# A minibinder against an archaeal cytidyltransferase-like domain-containing protein

Target sequence: MEKIVVLGRFQPFHKGHEHLVKSAASLGKVTIAIGSSEAEQDPDNPWSREERTAMVRAWANSEGIEIEVVCIPDINDPPNWVKHATDYHGDGALATSDEITAQLYRQAGWKVHEIPMSLRENLQGWRVRQTMKMISMIQEEDVLRNVLQESLPDEIINWFFADNERIRRLAFLGPNVETPG

Starting binder sequence: GLSEAENPRFIRDLRQFLESMPDLSPDELREKLDDFIAKHAGFFAMSDEERERYIRSIARQVLRGE

Backbone model:
Amino acid sequence: MEKIVVLGRFQPFHKGHEHLVKSAASLGKVTIAIGSSEAEQDPDNPWSREERTAMVRAWANSEGIEIEVVCIPDINDPPNWVKHATDYHGDGALATSDEITAQLYRQAGWKVHEIPMSLRENLQGWRVRQTMKMISMIQEEDVLRNVLQESLPDEIINWFFADNERIRRLAFLGPNVETPG
Amino acid sequence: GLSEAENPRFIRDLRQFLESMPDLSPDELREKLDDFIAKHAGFFAMSDEERERYIRSIARQVLRGE
Repeated sequence: MEKIVVLGRFQPFHKGHEHLVKSAASLGKVTIAIGSSEAEQDPDNPWSREERTAMVRAWANSEGIEIEVVCIPDINDPPNWVKHATDYHGDGALATSDEITAQLYRQAGWKVHEIPMSLRENLQGWRVRQTMKMISMIQEEDVLRNVLQESLPDEIINWFFADNERIRRLAFLGPNVETPG
Repeated sequence: GLSEAENPRFIRDLRQFLESMPDLSPDELREKLDDFIAKHAGFFAMSDEERERYIRSIARQVLRGE
């Protein structure tokens, strides 16, 4: 069975990622590669690599999808990105909805499966995080689920509800927040 | 019950507020968010200190670059 690599930051794992991974699972054995693995606790990267790994595994388990998860630290060397990433996720094919990523992997000789996205699946992580920050101090879970279910799979919402600090941390992350922690 | 009636109304007000935010200056947003939280205080779980930090953080994030 061919290894199918799916790249993302998963800050957080949203319905666009869900569609991508489900599509990849129909093609082969999925390896989820978490990028920017060392970035955490800032407005663009609120969740650690451990937290992102945990939410992705919780979702995959609920779907009955076997996955491998690897973490890829950033490199400031764009021409060598695919070689760098391959040290972590290994050889295989890529499934992606991002044209720039598709071009990079094709230029490196990879097979690429371009995955189309519907309007509901074409989500941007920063917009999801913006909404989550705005609702981060609301205590009513029914309200939170009503808002989040448009962007997040149910199992990801459940992961956030298991420890409400995961959402509430967003309330204070920003340019005027003090030092991390 | 009362929470059933309150939740749909709060969700509607919240979505309307979220939709209006991009059009507000930071000073307008601070004032309107403060009023929104006060109006719907039962739906929020924060200390007075947390409320001040939260409002300030949101107002700063909405700023546009010059």

All structures and binding effects described here are computed predictions, not measurements.

## The nonpolar patch from target Met134 to Val143

Should Phe10→Leu with Phe44→Leu be considered a gain-of-binding variant? Both binder rings rest on target Ile138, with Phe10 also against Val143 and Phe44 against Met137.

No, it loses much of its predicted binding, and the starting design remains the baseline. The variant cannot be placed reliably on the target. Leucine may cover this patch less fully, though either substitution could be responsible.

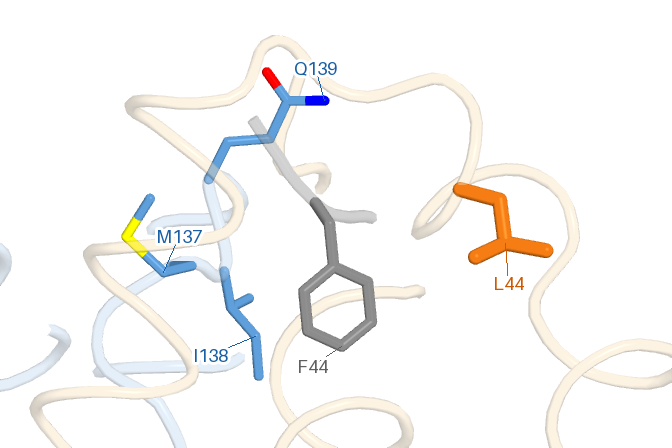
Phe44→Leu overlaid on the earlier pose near target Met137, Ile138 and Gln139, with the old side chain gray, the new one orange and target residues blue. The close-ups each come from a single predicted structure, whose polar contacts are dashed; the text counts only contacts that most of the models share.

Does the binder hold more tightly with Tyr54→Gln and Ile58→Ala? Tyr54 hydrogen-bonds to the backbone of target Met134 and contacts Met137 and Ala171, while Ile58 lies against target Lys133 and Met134.

No, predicted binding is far weaker, with no dependable arrangement of the complex. Both substitutions remove nonpolar bulk from the third helix, probably leaving gaps.

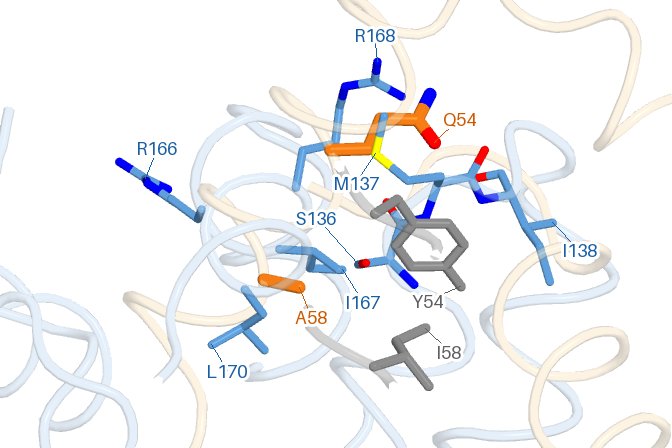
Tyr54→Gln and Ile58→Ala overlaid on the earlier pose near target Ser136, Met137 and Leu170.

Is Ile11→Ser with Phe17→Tyr harmful or helpful to the complex? In the binder's first helix, Ile11 touches target Val143 and Asn146, and Phe17 touches target Met134.

It is predicted to be very harmful, leaving the binder's position uncertain. Each substitution brings a hydroxyl to a largely nonpolar contact, where it may lack a partner.

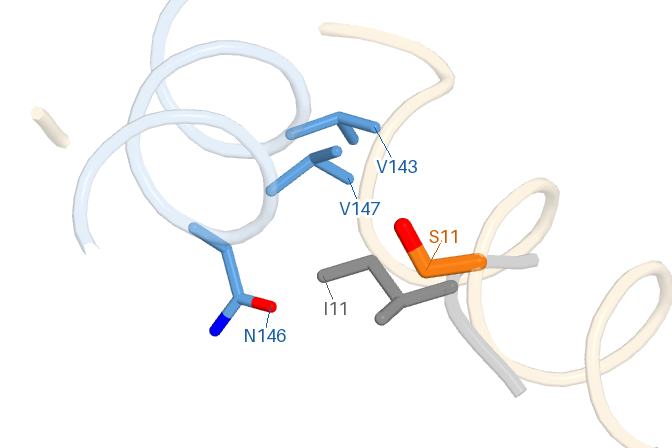
Ile11→Ser overlaid on the earlier pose near target Val143, Asn146 and Val147.

Is the effect of Leu14→Val with Ser57→Tyr on affinity positive, negative or null? Binder Leu14 sits against target Ile135 and Ile138, while Ser57 hydrogen-bonds to target Lys133 and the backbone of Ala171 and Leu173.

The computed effect is strongly negative, and no trustworthy complex emerges. Valine has less reach than leucine, and tyrosine may be too large to fit where serine meets the target backbone.

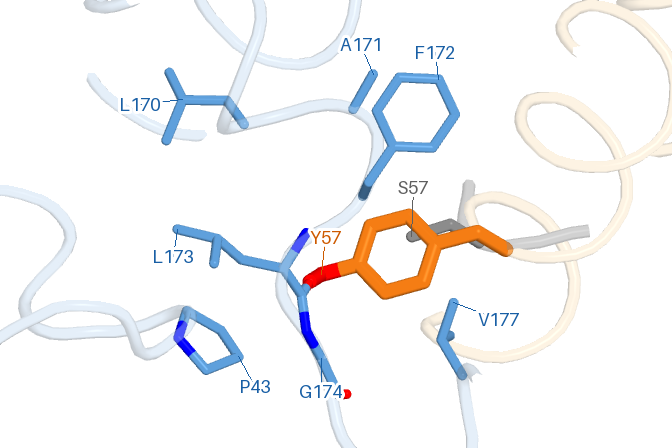
Ser57→Tyr near target Ala171, Phe172 and Leu173.

## The binder loop and its neighbors

Does Phe43→Asn with Arg60→Leu hurt binding? Phe43, ending the binder's second helix, shares a backbone hydrogen bond with target Gln139 and leans on Glu140 and Val143. Binder Arg60 only grazes target Asn176.

Yes, predicted binding suffers badly, with no clear docking position. Losing the ring seems the likelier cause, since Arg60 makes so little contact.

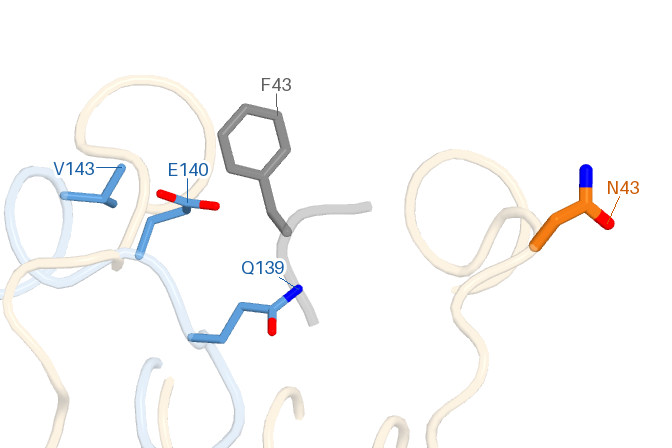
Phe43→Asn overlaid on the earlier pose near target Gln139, Glu140 and Val143.

What happens to affinity with Leu14→Ala, Ala45→Pro, Met46→Leu and Ser47→Thr? Leu14 contacts target Ile135 and Ile138. In the binder loop, Ala45 touches target Gln139 and hydrogen-bonds through its backbone to Met137 and Arg168, Met46 rests on target Met137, and Ser47 has no lasting contact.

Predicted affinity falls steeply, and the binder has no settled placement. Cutting Leu14 back to a methyl group could leave a cavity, but this step cannot separate the substitutions.

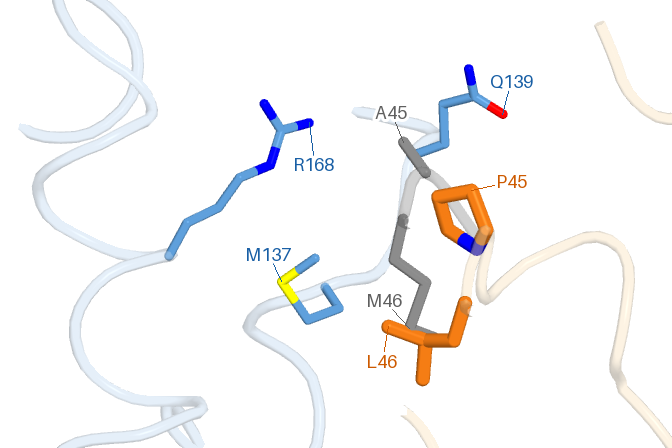
Ala45→Pro and Met46→Leu near target Met137, Gln139 and Arg168.

Should Phe43→Gln with Arg60→Glu count as a gain in binding? These again replace the binder ring beside target Gln139, Glu140 and Val143, and the arginine skimming target Asn176.

No, the predicted loss is large and the complex poorly defined. Both polar replacements at position 43 accompany losses, suggesting a need for nonpolar character, although Arg60 changes each time too.

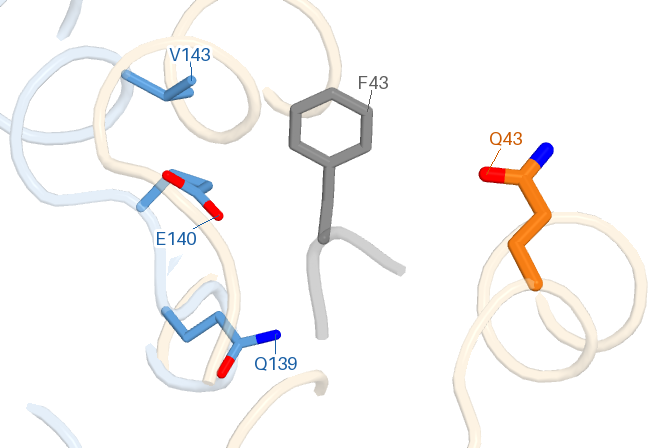
Phe43→Gln overlaid on the earlier pose near target Gln139, Glu140 and Val143.

Does the Met21→Ile, Met46→Leu variant bind more tightly than the baseline? These binder methionines touch target Met134 and Met137, respectively.

Yes, it is predicted to bind far more tightly and becomes the baseline. Both new residues keep the same partners. The backbone of binder Phe44 gains a hydrogen bond to target Gln139, while binder Phe17, Phe43 and Ala45 lose their hold on target Met134, Val143 and Arg168, respectively. Less flexible, branched side chains may steady the interface, but the contacts alone do not explain so large a gain.

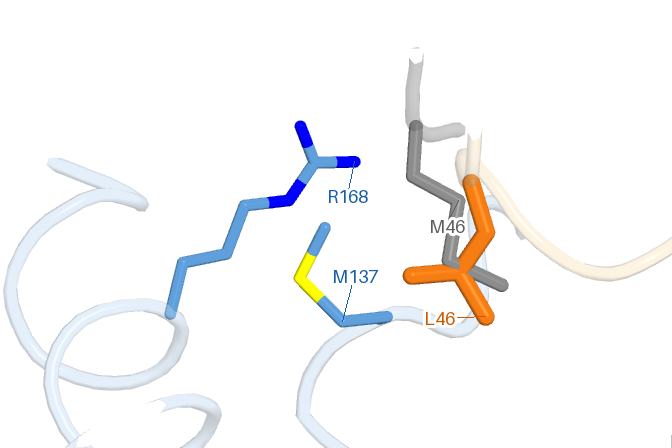
Met46→Leu near target Met137 and Arg168.

## The rim around target Trp126

Is combining Pro22→Asn, Ala45→Pro, Gln61→Tyr and Gly65→His harmful or helpful? Binder Pro22 and Gly65 have no steady partners, Ala45 bonds to the backbone of target Met137 and touches Gln139, and Gln61 hydrogen-bonds to target Lys133.

It is helpful in the prediction, and all four are carried forward. Tyr61 lies against target Pro43, Arg129, Gln130 and Lys133, hydrogen-bonding to Arg129 and the Trp126 backbone. His65 bonds to target Asp44 and rests on Trp126, while Asn22 brushes target Arg127 and Gln130. Pro45, lacking an amide hydrogen, loses the backbone bond, and binder Leu14 shifts from target Ile135 and Ile138 to Met134. The wider footprint plausibly outweighs the losses.

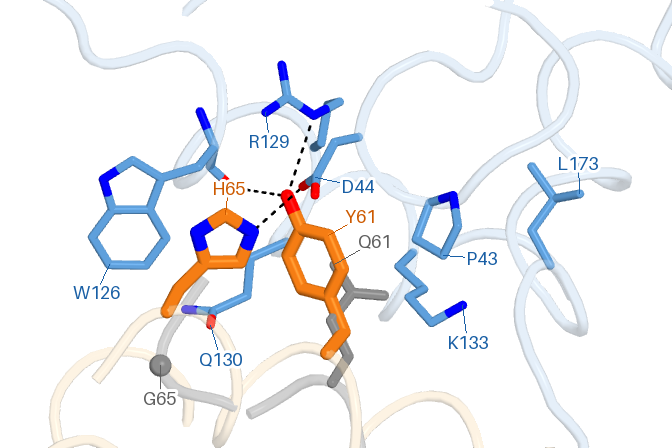
Gln61→Tyr and Gly65→His near target Pro43, Asp44, Trp126, Arg129, Gln130 and Lys133.

## The first helix and target Glu140

Is the effect of Leu2→Met with Phe43→Met positive, negative or null? In this baseline, binder Leu2 just reaches target Glu140, and Phe43 only skims target Met137 through Glu140 and Val143.

The predicted effect is about null, so the baseline stays. Met2 contacts target Glu140 and bonds to it through its backbone, and Met43 settles on target Ile138 and Val143. Binder Arg15 loses a hydrogen bond to target Asn146, and Tyr61 its packing against target Arg129. Position 43 apparently can be nonpolar without being aromatic.

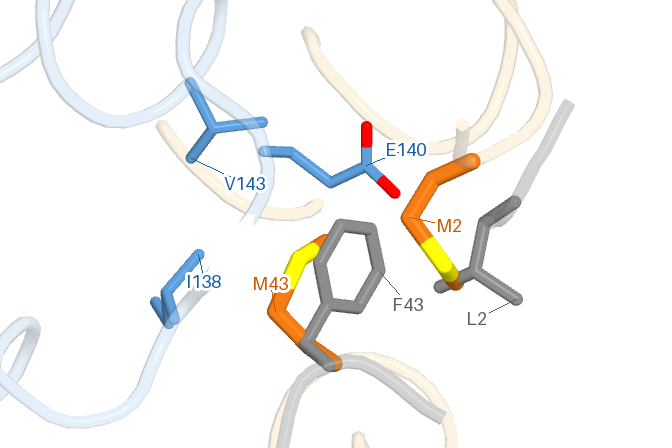
Phe43→Met and Leu2→Met near target Ile138, Glu140 and Val143.

Does Phe10→Val with Phe17→Leu hurt binding? Binder Phe10 covers target Ile138 and Val143, and Phe17 is back against target Met134.

No, it improves predicted binding and becomes the baseline. Val10 keeps target Val143, and Leu17 keeps Met134. Binder Leu14, Ile21 and Asn22 gain contact with target Ile135, Met134 and Trp126, respectively, so the smaller side chains may let the helix sit closer.

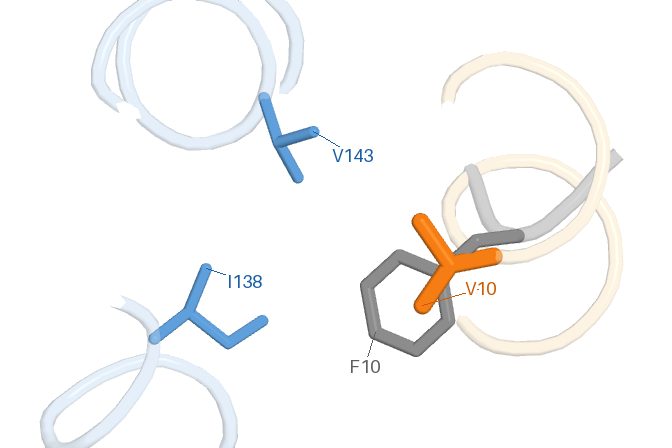
Phe10→Val near target Ile138 and Val143.

What happens to affinity when Leu2→His and Ser20→Ile enter the binder? Leu2 now rests on target Glu140, while Ser20 has no regular partner.

Computed affinity holds steady, and neither is kept. His2 hydrogen-bonds to Glu140, and Ile20 still makes no lasting contact. A bond at this edge may do little more than replace one to water.

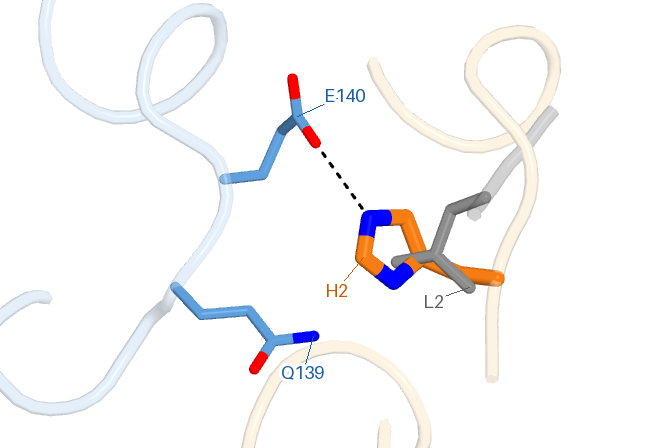
Leu2→His near target Gln139 and Glu140.

## The third helix against target Lys133 and Phe172

Do Leu14→Trp, Leu17→Val, Ser57→Phe and Tyr61→His make a gain-of-binding variant? Both binder leucines touch target Met134, with Leu14 also reaching Ile135 and Val147. Ser57 bonds to target Lys133, Ala171 and Leu173, and Tyr61 meets target Pro43, Trp126, Gln130 and Lys133.

No, predicted binding drops sharply, with no credible placement. Large rings at positions 14 and 57 may crowd the interface, though neither is tested alone.

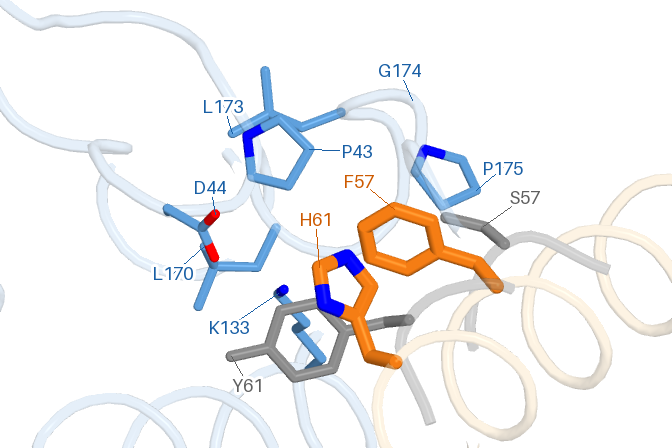
Tyr61→His and Ser57→Phe near target Pro43, Lys133 and Leu173.

Does the binder grip more tightly with Leu46→Gln and Arg53→Gln? Leu46 lies on target Met137, and Arg53 on target Phe172.

No, modelled binding is much weaker. Neither glutamine keeps a steady contact, binder Phe44 leaves target Met137, and Tyr54 loses a hydrogen bond to target Ser136. Glutamine probably offers too little nonpolar surface for these partners.

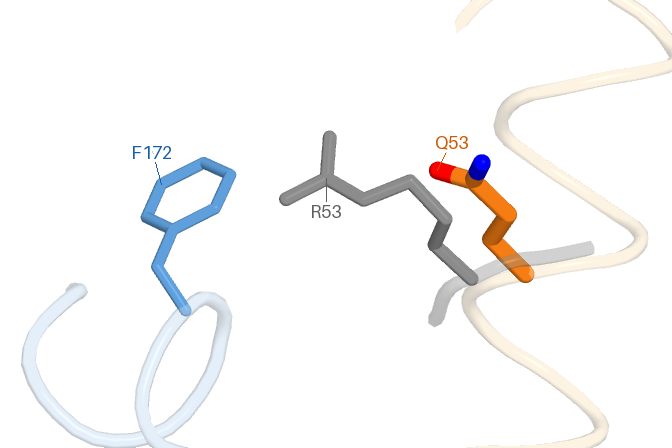
Arg53→Gln near target Phe172.

Is Leu2→His with Arg53→Met harmful or helpful? The outgoing binder residues contact target Glu140 and Phe172, respectively.

Neither: the prediction is roughly neutral, and the baseline stands. His2 hardly reaches Glu140, while Met53 keeps the Phe172 contact. This suggests that arginine's long chain matters more here than its charge.

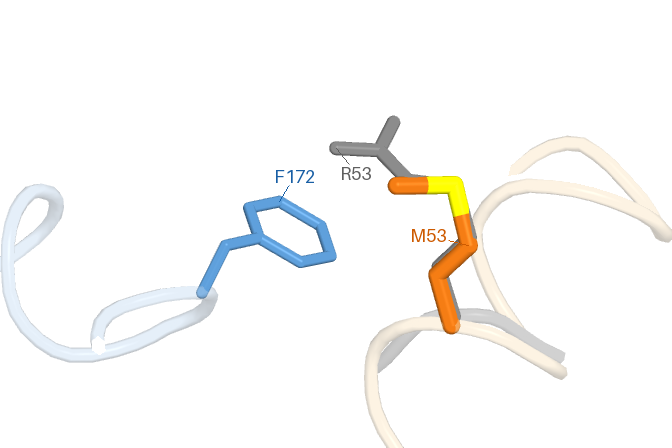
Arg53→Met near target Phe172.

Is the effect of Leu2→Val with Ile58→Leu positive, negative or null? Binder Leu2 touches target Glu140, and Ile58 sits against target Lys133 and Met134.

The expected effect is essentially null, so neither is carried forward. Val2 only grazes Glu140, and Leu58 keeps both partners, although binder Ile21 leaves target Met134 and Tyr54 loses its bonds to target Ser136. Position 58 seems to accept a similarly sized nonpolar residue.

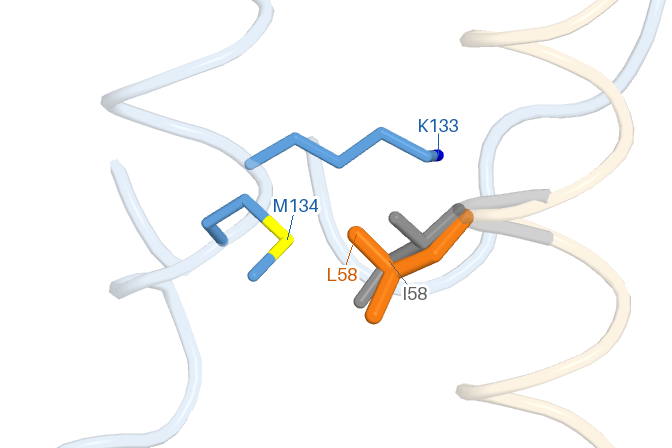
Ile58→Leu near target Lys133 and Met134.

## The whole interface

The design with the best predicted binding, far ahead of the start, carries Phe10→Val, Phe17→Leu, Met21→Ile, Pro22→Asn, Ala45→Pro, Met46→Leu, Gln61→Tyr and Gly65→His.

Its sequence: GLSEAENPRVIRDLRQLLESINDLSPDELREKLDDFIAKHAGFFPLSDEERERYIRSIARYVLRHE

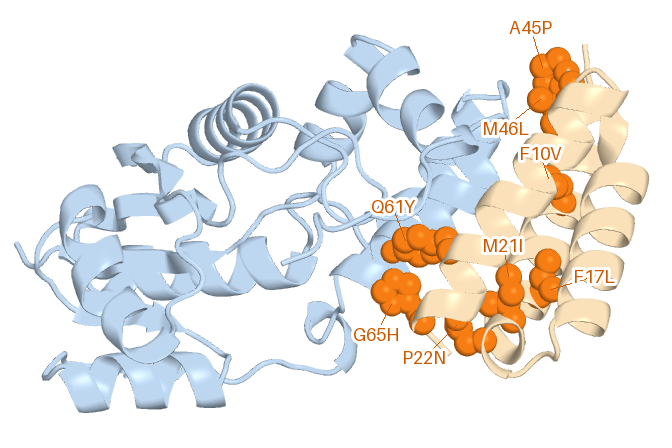
The final complex, with the target pale blue, the binder pale orange and side chains that differ from the start as orange spheres.

What does this target want from a binder?

The predictions favor nonpolar cover for target Met134, Ile135, Met137, Ile138, Val143 and Val147. The binder supplies it with aliphatic residues at 10, 11, 14, 17, 18, 21, 46 and 58, phenylalanine or methionine at 43, and rings at 44 and 54. Position 53 suits a long chain against target Phe172.

Around this core, they favor binder Arg15 paired with target Glu150, a small hydrogen-bonding serine at 57, and Asn22, Tyr61 and His65 reaching toward target Trp126. Binder position 2 tolerates variety.

They disfavor polar replacements at binder positions 11, 43 and 46, shrinking 44, 54 or 58, resizing Leu14, and rings at 57. Each warning is an inference, since these substitutions always come with others.